Designing a minibinder against an Acetobacter UPF0102 protein

The target, UPF0102 protein B8X00_00290: MVERRLSQQAADVHNIANKCSAQQVPASAAKRARGYESYKRGLAAEEAVCQRLRAAGWSILLQRAKTRRGEIDIVAQNGATICFVEVKQRQTLRGAAECLSVTQSRRLYRAAECLLQSHPYWQYENLRFDLFMLDAQGQMEWLEDIIRQM

The 66-residue starting binder: MDERFGGLEMSEKTARYYLRRLREEVPGLTAEVIAEALASADPDSDEAWFLRNLARYARREERRAQ

Predicted starting complex, target first:
Amino acid sequence: MVERRLSQQAADVHNIANKCSAQQVPASAAKRARGYESYKRGLAAEEAVCQRLRAAGWSILLQRAKTRRGEIDIVAQNGATICFVEVKQRQTLRGAAECLSVTQSRRLYRAAECLLQSHPYWQYENLRFDLFMLDAQGQMEWLEDIIRQM
Amino acid sequence: MDERFGGLEMSEKTARYYLRRLREEVPGLTAEVIAEALASADPDSDEAWFLRNLARYARREERRAQ
């Protein structure tokens, strides 16, 4: 029964980076009602992101683009760059590992490949993945170019 | 050859963002503390990938501050 001890700071980092225990929320009628409210907020959040992208000079090519490898929330283009955009909503902007993971990024990459194959007329020199995080108060963080293929 | 993470890495800008946010929650955070947390994580997990990227950039920042 030897329990591994972490320094308190390392334990705090671990808990912040990995929110598995903090994500245990009982299923309830209120939870199910919030599911519908989350859907509605998702539509509004996505539209707000599209407006922010347009204000920054991007053209929206697709929204909620489904592929057999996954769905991409927004595909946008500015000049020679095509950007694949993920929109995440949180109670606060604190869910670090929940917003960016290698597993999710790999699926997004494969979905992006599918979209490029089905849209060969898209002209581009660069591809990019961006993340928008929105909190319950409507504060928005735009993280550009979040992952790189090495 | 199959790489564990397919060659995907977190960008420096994104790592700086997350380090800033983590330092707000863990005052005095250092690369060594992040490495300690990484040592307890499943090496194939999303958490390990996340922490590995942050530890690397935290070390770079600490070296530049020397």
């Amino acid at each position: 029964m030897v329990e591994r001890r972490l320094s308190q700071q390392a334990a705090d980092v671990h808990n912040i980076a990995n929110k598995c225990s903090a994500q245990q929320v009982p299923a309830s009628a209120a939870k199910r009602a919030r599911g519908y409210e989350s859907y509605k907020r998702g539509l509004a959040a996505e539209e707000a992101v599209c407006q922010r992208l347009r204000a920054a000079g991007w053209s929206i090519l697709l929204q909620r683009a489904k592929t057999r490898r996954g769905e991409i929330d927004i595909v946008a283009q500015n000049g020679a760059t095509i950007c694949f955009v993920e929109v995440k909503q949180r109670q606060t902007l604190r869910g670090a590992a929940e917003c960016l993971s290698v597993t999710q990024s790999r699926r997004l990459y494969r979905a992006a490949e599918c979209l490029l194959q089905s849209h060969p007329y898209w002209q581009y020199e660069n591809l990019r993945f961006d993340l928008f995080m929105l909190d319950a108060q409507g504060q928005m963080e735009w993280l550009e170019d979040i992952i790189r293929q090495m | 050859m199959d790489e564990r993470f397919g060659g995907l890495e977190m960008s420096e800008k994104t790592a700086r963002y997350y380090l800033r946010r983590l330092r707000e929650e863990v005052p005095g955070l250092t690369a060594e503390v992040i490495a300690e947390a990484l040592a307890s994580a499943d090496p194939d997990s999303d958490e390990a990938w996340f922490l590995r990227n942050l530890a690397r950039y935290a070390r770079r920042e600490e070296r530049r501050a020397q």

The site spans the target's helix around A10 to N18, its loop from L93 to S101, the following helix, and strands near its C-terminus. The binder meets it with a short strand and three helices. Structures and the effects of every swap are inferred from computer predictions, not measured.

Would L8→S make the binder better? Probably not; it looks worse. Leucine in the binder's strand rests against the target's S105, R106, Y109 and Q149. With serine, no reliable pose emerges, suggesting that a small polar group cannot replace that packing.

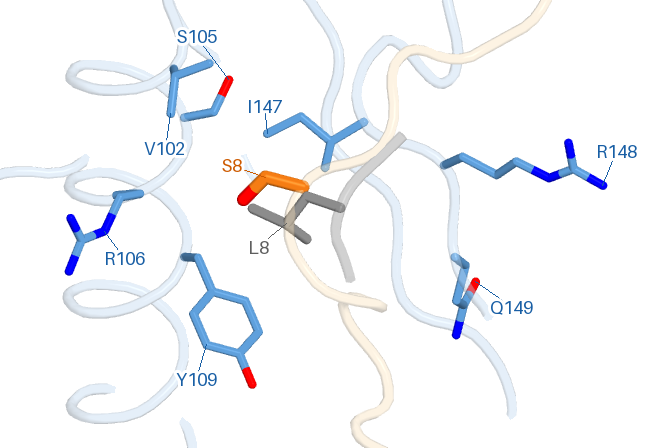
L8→S near the target's R106, Y109 and Q149, with the old side chain gray, the new one orange and target residues blue. Each close-up shows one of several predicted models, with close polar atoms joined by dashes; the text follows the consensus of the predictions, so the two can differ.

Does E9→R render the binder less effective at binding the target? No, it is predicted to be more effective, and becomes the running best. Both residues pair backbones with the target's R148 and lie against M150, so their contacts don't explain the gain. Elsewhere, binder Y18 shifts from target A96 toward E98 and C99.

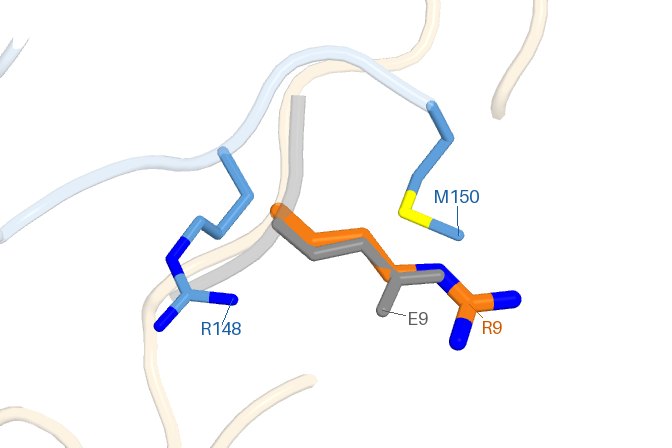
E9→R beside the target's R148 and M150.

Assuming the L8→A variant were built, would it beat the running best? Probably not; it would fall short. Alanine only grazes the target's Y109, R148 and Q149, and the binder's G6 and G7 lose their backbone hydrogen bonds. As with serine, missing bulk seems to loosen the strand.

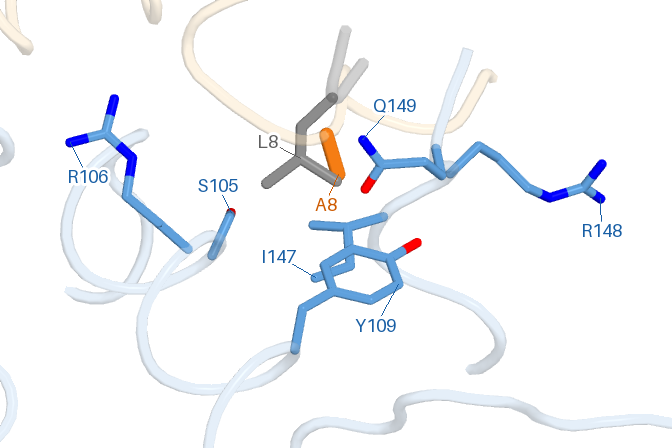
L8→A near the target's Y109, R148 and Q149.

Is the E32→Q variant better, worse or a tie? A predicted tie, so it is not kept. This glutamate in the second helix has no lasting target contact, and glutamine merely brushes the target's L6. The charge seems to matter little here.

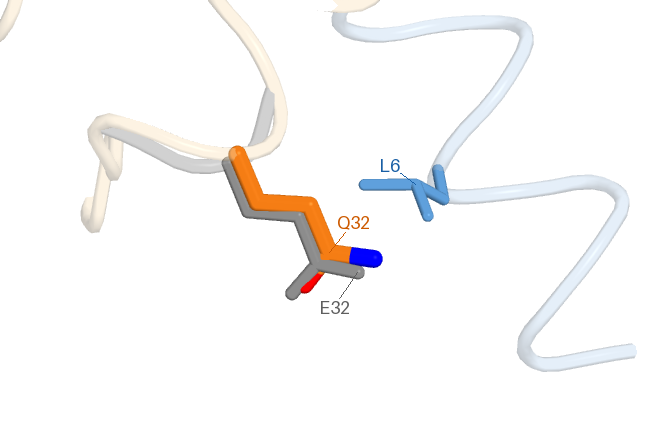
E32→Q near the target's L6.

Does E24→Q + S40→L impair binding? No, predicted binding improves, and both swaps join the running best. In the first helix, glutamine hydrogen-bonds to the backbone of the target's G95, which glutamate hardly reached. In the second, leucine covers the target's L6 and H14, where serine only skimmed H14. Either swap could be responsible, or both.

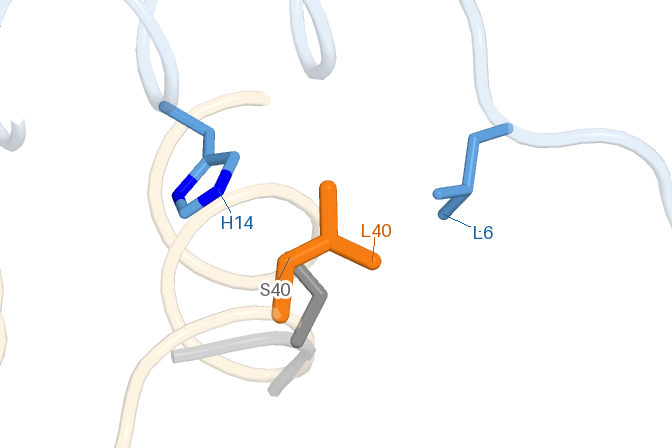
S40→L with the target's L6 and H14.

Is L22→I predicted to strengthen or weaken binding? To weaken it greatly. Both side chains meet the target's I16, but binder Y18 loses target L143 and binder Q24 loses its bond to G95. Isoleucine branches close to the backbone, which may shift how the first helix sits.

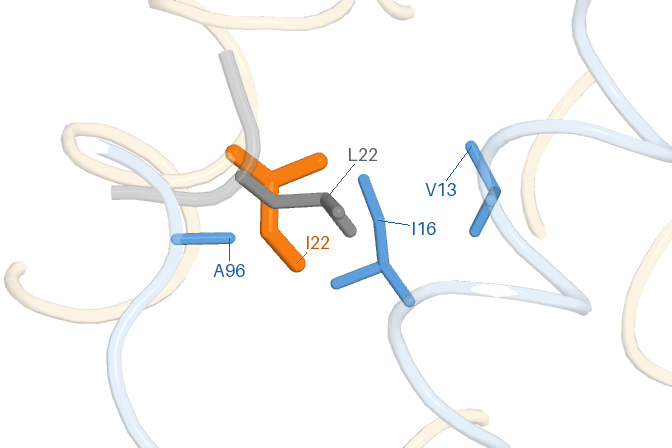
L22→I near the target's V13, I16 and A96.

Would E47→L make the binder better? Probably not; it looks far worse. From the third helix, leucine still touches the target's H14, A17 and N18, but cannot make glutamate's hydrogen bond to H14. That histidine appears to favor a polar partner here.

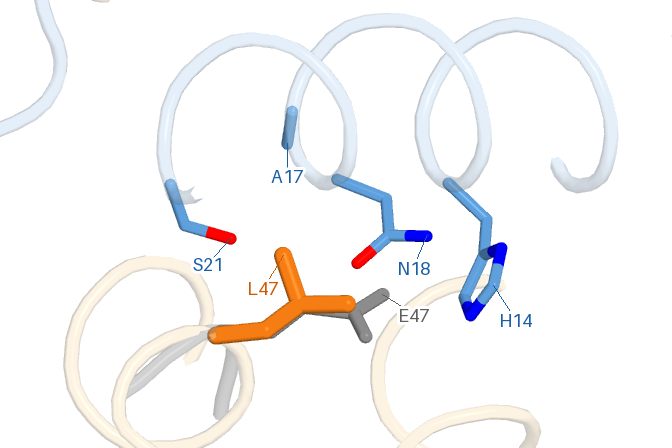
E47→L facing the target's H14, A17 and N18.

Does Y17→I render the binder less effective? Yes, far less, by prediction. Tyrosine spreads from the first helix across the target's M133, E141 and L143, hydrogen-bonding to E141. Isoleucine retains only L143, presumably for lack of the ring's reach and its hydroxyl.

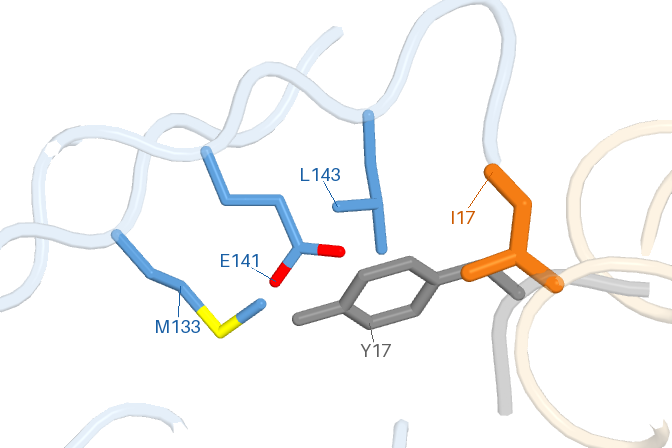
Y17→I against the target's M133, E141 and L143.

If built, would the F50→K variant beat the running best? Probably not; it would fall far short. Phenylalanine in the third helix nestles against the target's C99 and L100, whereas lysine makes only glancing contacts. A charged, flexible chain likely suits this oily patch poorly.

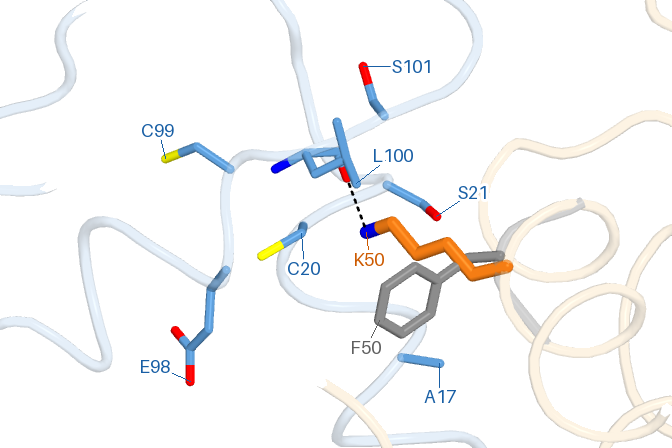
F50→K near the target's C20, C99 and L100.

Does E25→T come out better, worse or tied? Tied, in the prediction, and the running best stands. Threonine keeps the first helix's contact with the target's I16 and gives up G95. Glutamate's length and charge appear dispensable here.

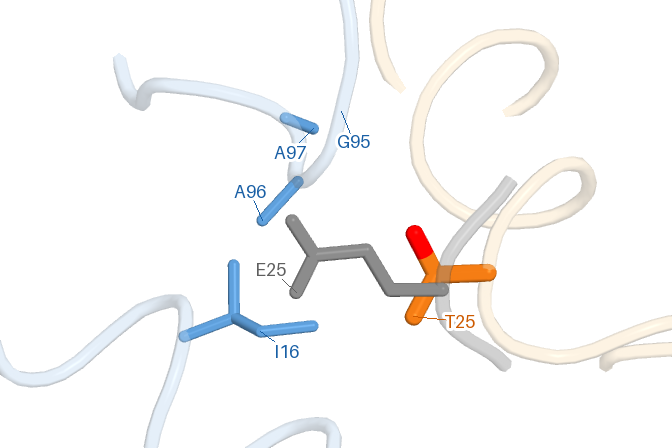
E25→T near the target's I16 and G95.

Does V33→S impair binding? Yes, predicted binding suffers badly. Valine in the second helix sits against the target's Q9 and A10. Serine gains a hydrogen bond to Q9 but loses A10, and binder L29 leaves target V13. The new bond apparently cannot make up for the nonpolar packing.

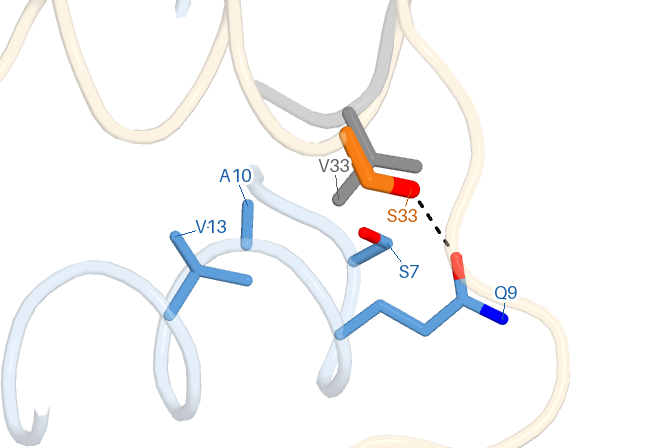
V33→S beside the target's Q9, A10 and V13.

Is Y18→K expected to strengthen or weaken binding? To weaken it sharply. This first-helix tyrosine links the target's E98, C99 and L100 with L143. Lysine yields no dependable pose, so a broad ring probably matters more than any attraction to the acidic E98.

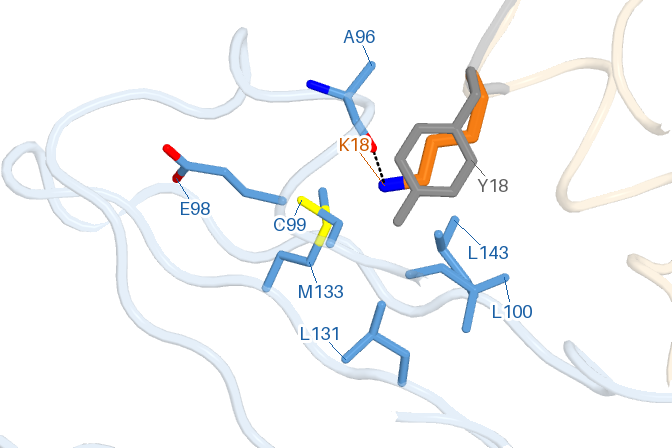
Y18→K among the target's E98, C99, L100 and L143.

Would M10→L make the binder better? Probably not; it looks much worse. Both strand residues touch the target's L100, so the direct contact doesn't explain the drop. Binder Y18 loses target C99, and perhaps branched leucine fits less easily than flexible methionine.

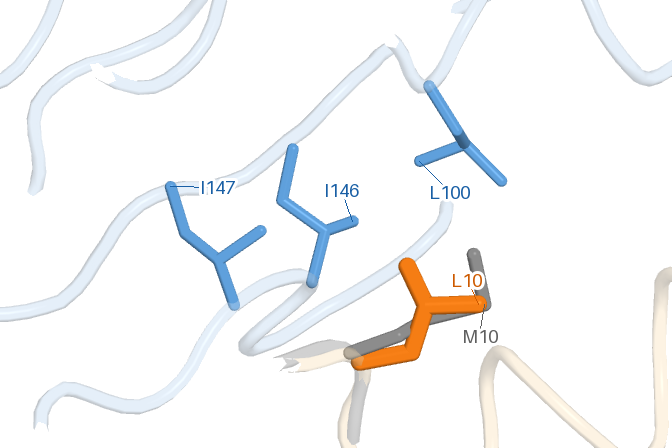
M10→L near the target's L100, I146 and I147.

Does E47→V + A55→L render the binder less effective? Yes, it is predicted to be less effective. Valine keeps the target's A17 and N18 but loses H14 and its hydrogen bond, while neither residue at binder position 55 stays in touch with the target. This echoes E47→L, though the paired swaps cannot be separated.

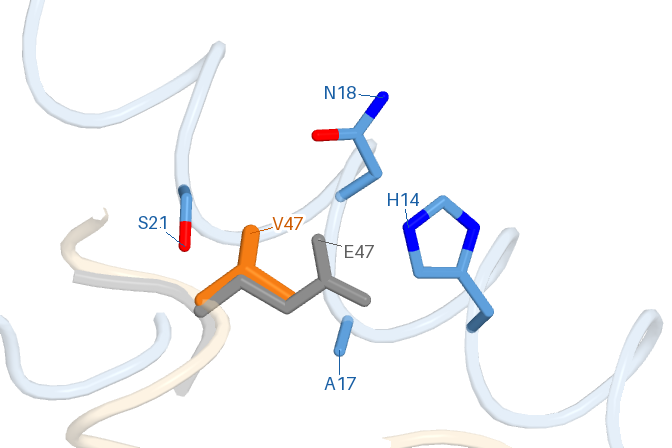
E47→V facing the target's H14, A17 and N18.

Assuming the W49→I variant were built, would it beat the running best? Probably not; it would trail by a wide margin. Tryptophan in the third helix lies across the target's L100, S101 and V102. With isoleucine the binder finds no convincing pose, which suggests that a large flat surface is needed.

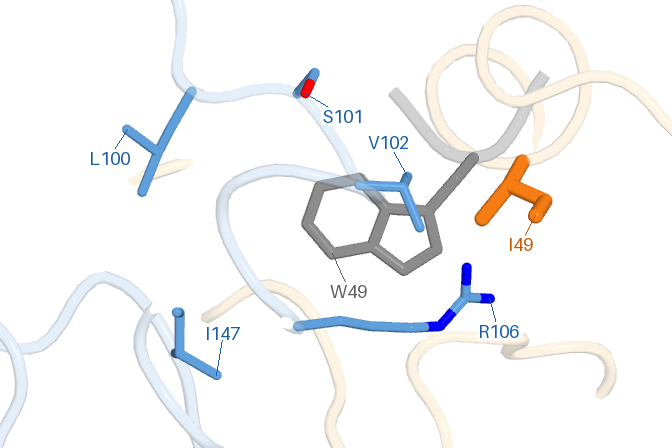
W49→I by the target's L100, S101 and V102.

Which describes the L29→V variant: better, worse or a tie? Better, as predicted, and it becomes the running best. In the loop between the first two helices, both residues rest on the target's V13. The contacts offer no explanation for the gain.

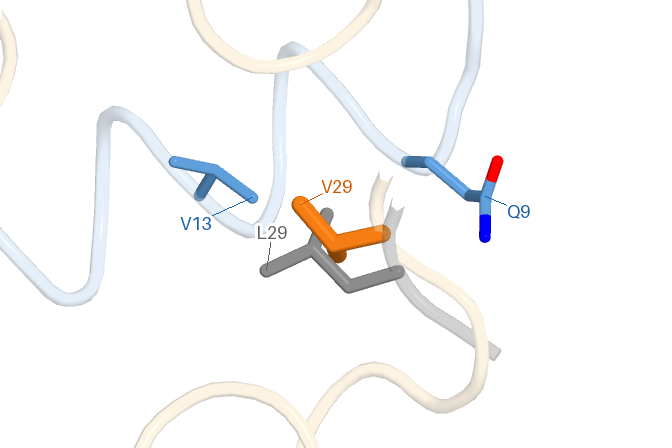
L29→V near the target's Q9 and V13.

Does Y17→I + P27→Q impair binding? Yes, predicted binding is impaired. Isoleucine again forfeits the target's M133 and E141, while glutamine in the loop loses the hydrogen bond from proline's backbone to the target's Q9. The earlier Y17→I result makes that swap a suspect; the separate effect of P27→Q is unknown.

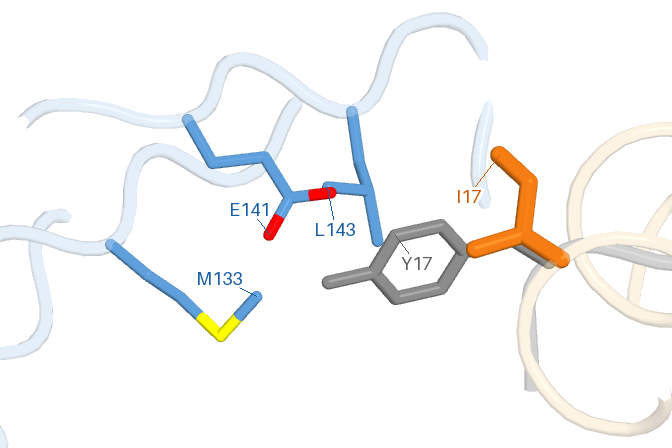
Y17→I alongside the target's M133, E141 and L143.

Is M1→L predicted to strengthen or weaken binding? Neither; it stays about the same, and the swap is dropped. The binder's first residue holds no persistent target contact in either form, which fits the lack of effect.

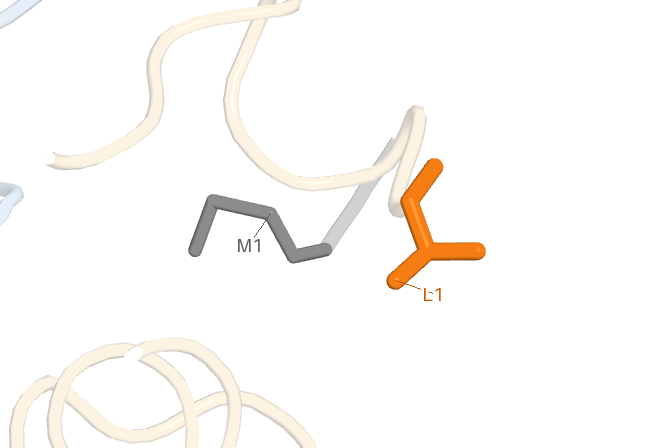
M1→L, with the old binder overlaid on the new pose and no target residue near enough to draw.

Would A37→Q make the binder better? Probably not; it looks far worse. Alanine in the second helix tucks against the target's A10, V13 and H14. Glutamine adds a hydrogen bond to H14 but loses A10, and binder Q24 parts from target G95. The longer side chain probably crowds a close fit.

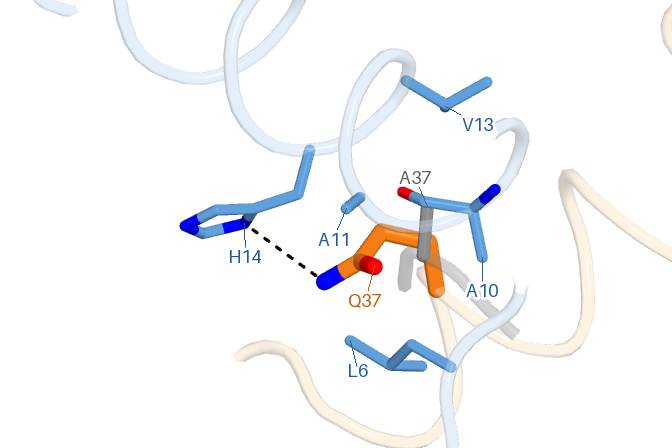
A37→Q against the target's A10, V13 and H14.

The best design overall carries E9→R + E24→Q + L29→V + S40→L. It is predicted to bind far better than the start, with a confidently modelled interface.

Its sequence: MDERFGGLRMSEKTARYYLRRLRQEVPGVTAEVIAEALALADPDSDEAWFLRNLARYARREERRAQ

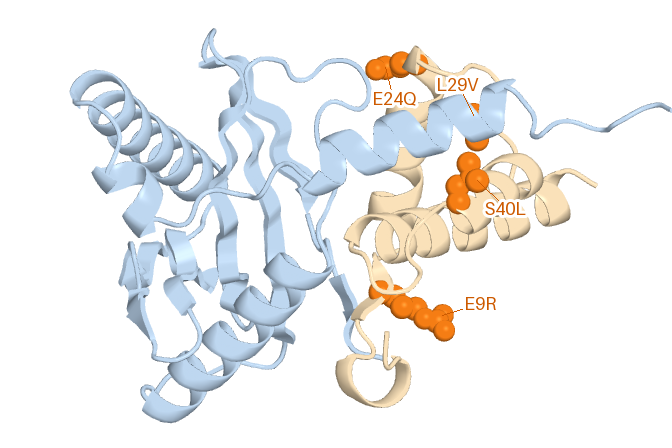
The final complex, with the target pale blue, the binder pale orange and side chains changed from the start as orange spheres.

What does this target want from a binder? The predictions favor a strand paired with the target's backbone around I146 to M150, with bulky leucine at binder position 8, arginine over glutamate at 9 and methionine at 10. They favor aromatic rings at binder Y17, Y18, W49 and F50, covering the target's C99 to V102 and its M133 and L143.

Along the target's first helix, they favor closely fitting nonpolar side chains at binder L22, V29, V33 and A37, with E47 as a hydrogen-bonding partner for the target's H14. Binder Q24 and L40 are favored as a pair, while positions 1, 25 and 32 tolerate the swaps tried.

The predictions argue against shrinking L8, replacing the rings with lysine or isoleucine, making position 47 nonpolar, or trading snug packing at 33 or 37 for a hydrogen bond. Even mild-looking swaps at binder positions 10 and 22 carry a large predicted cost.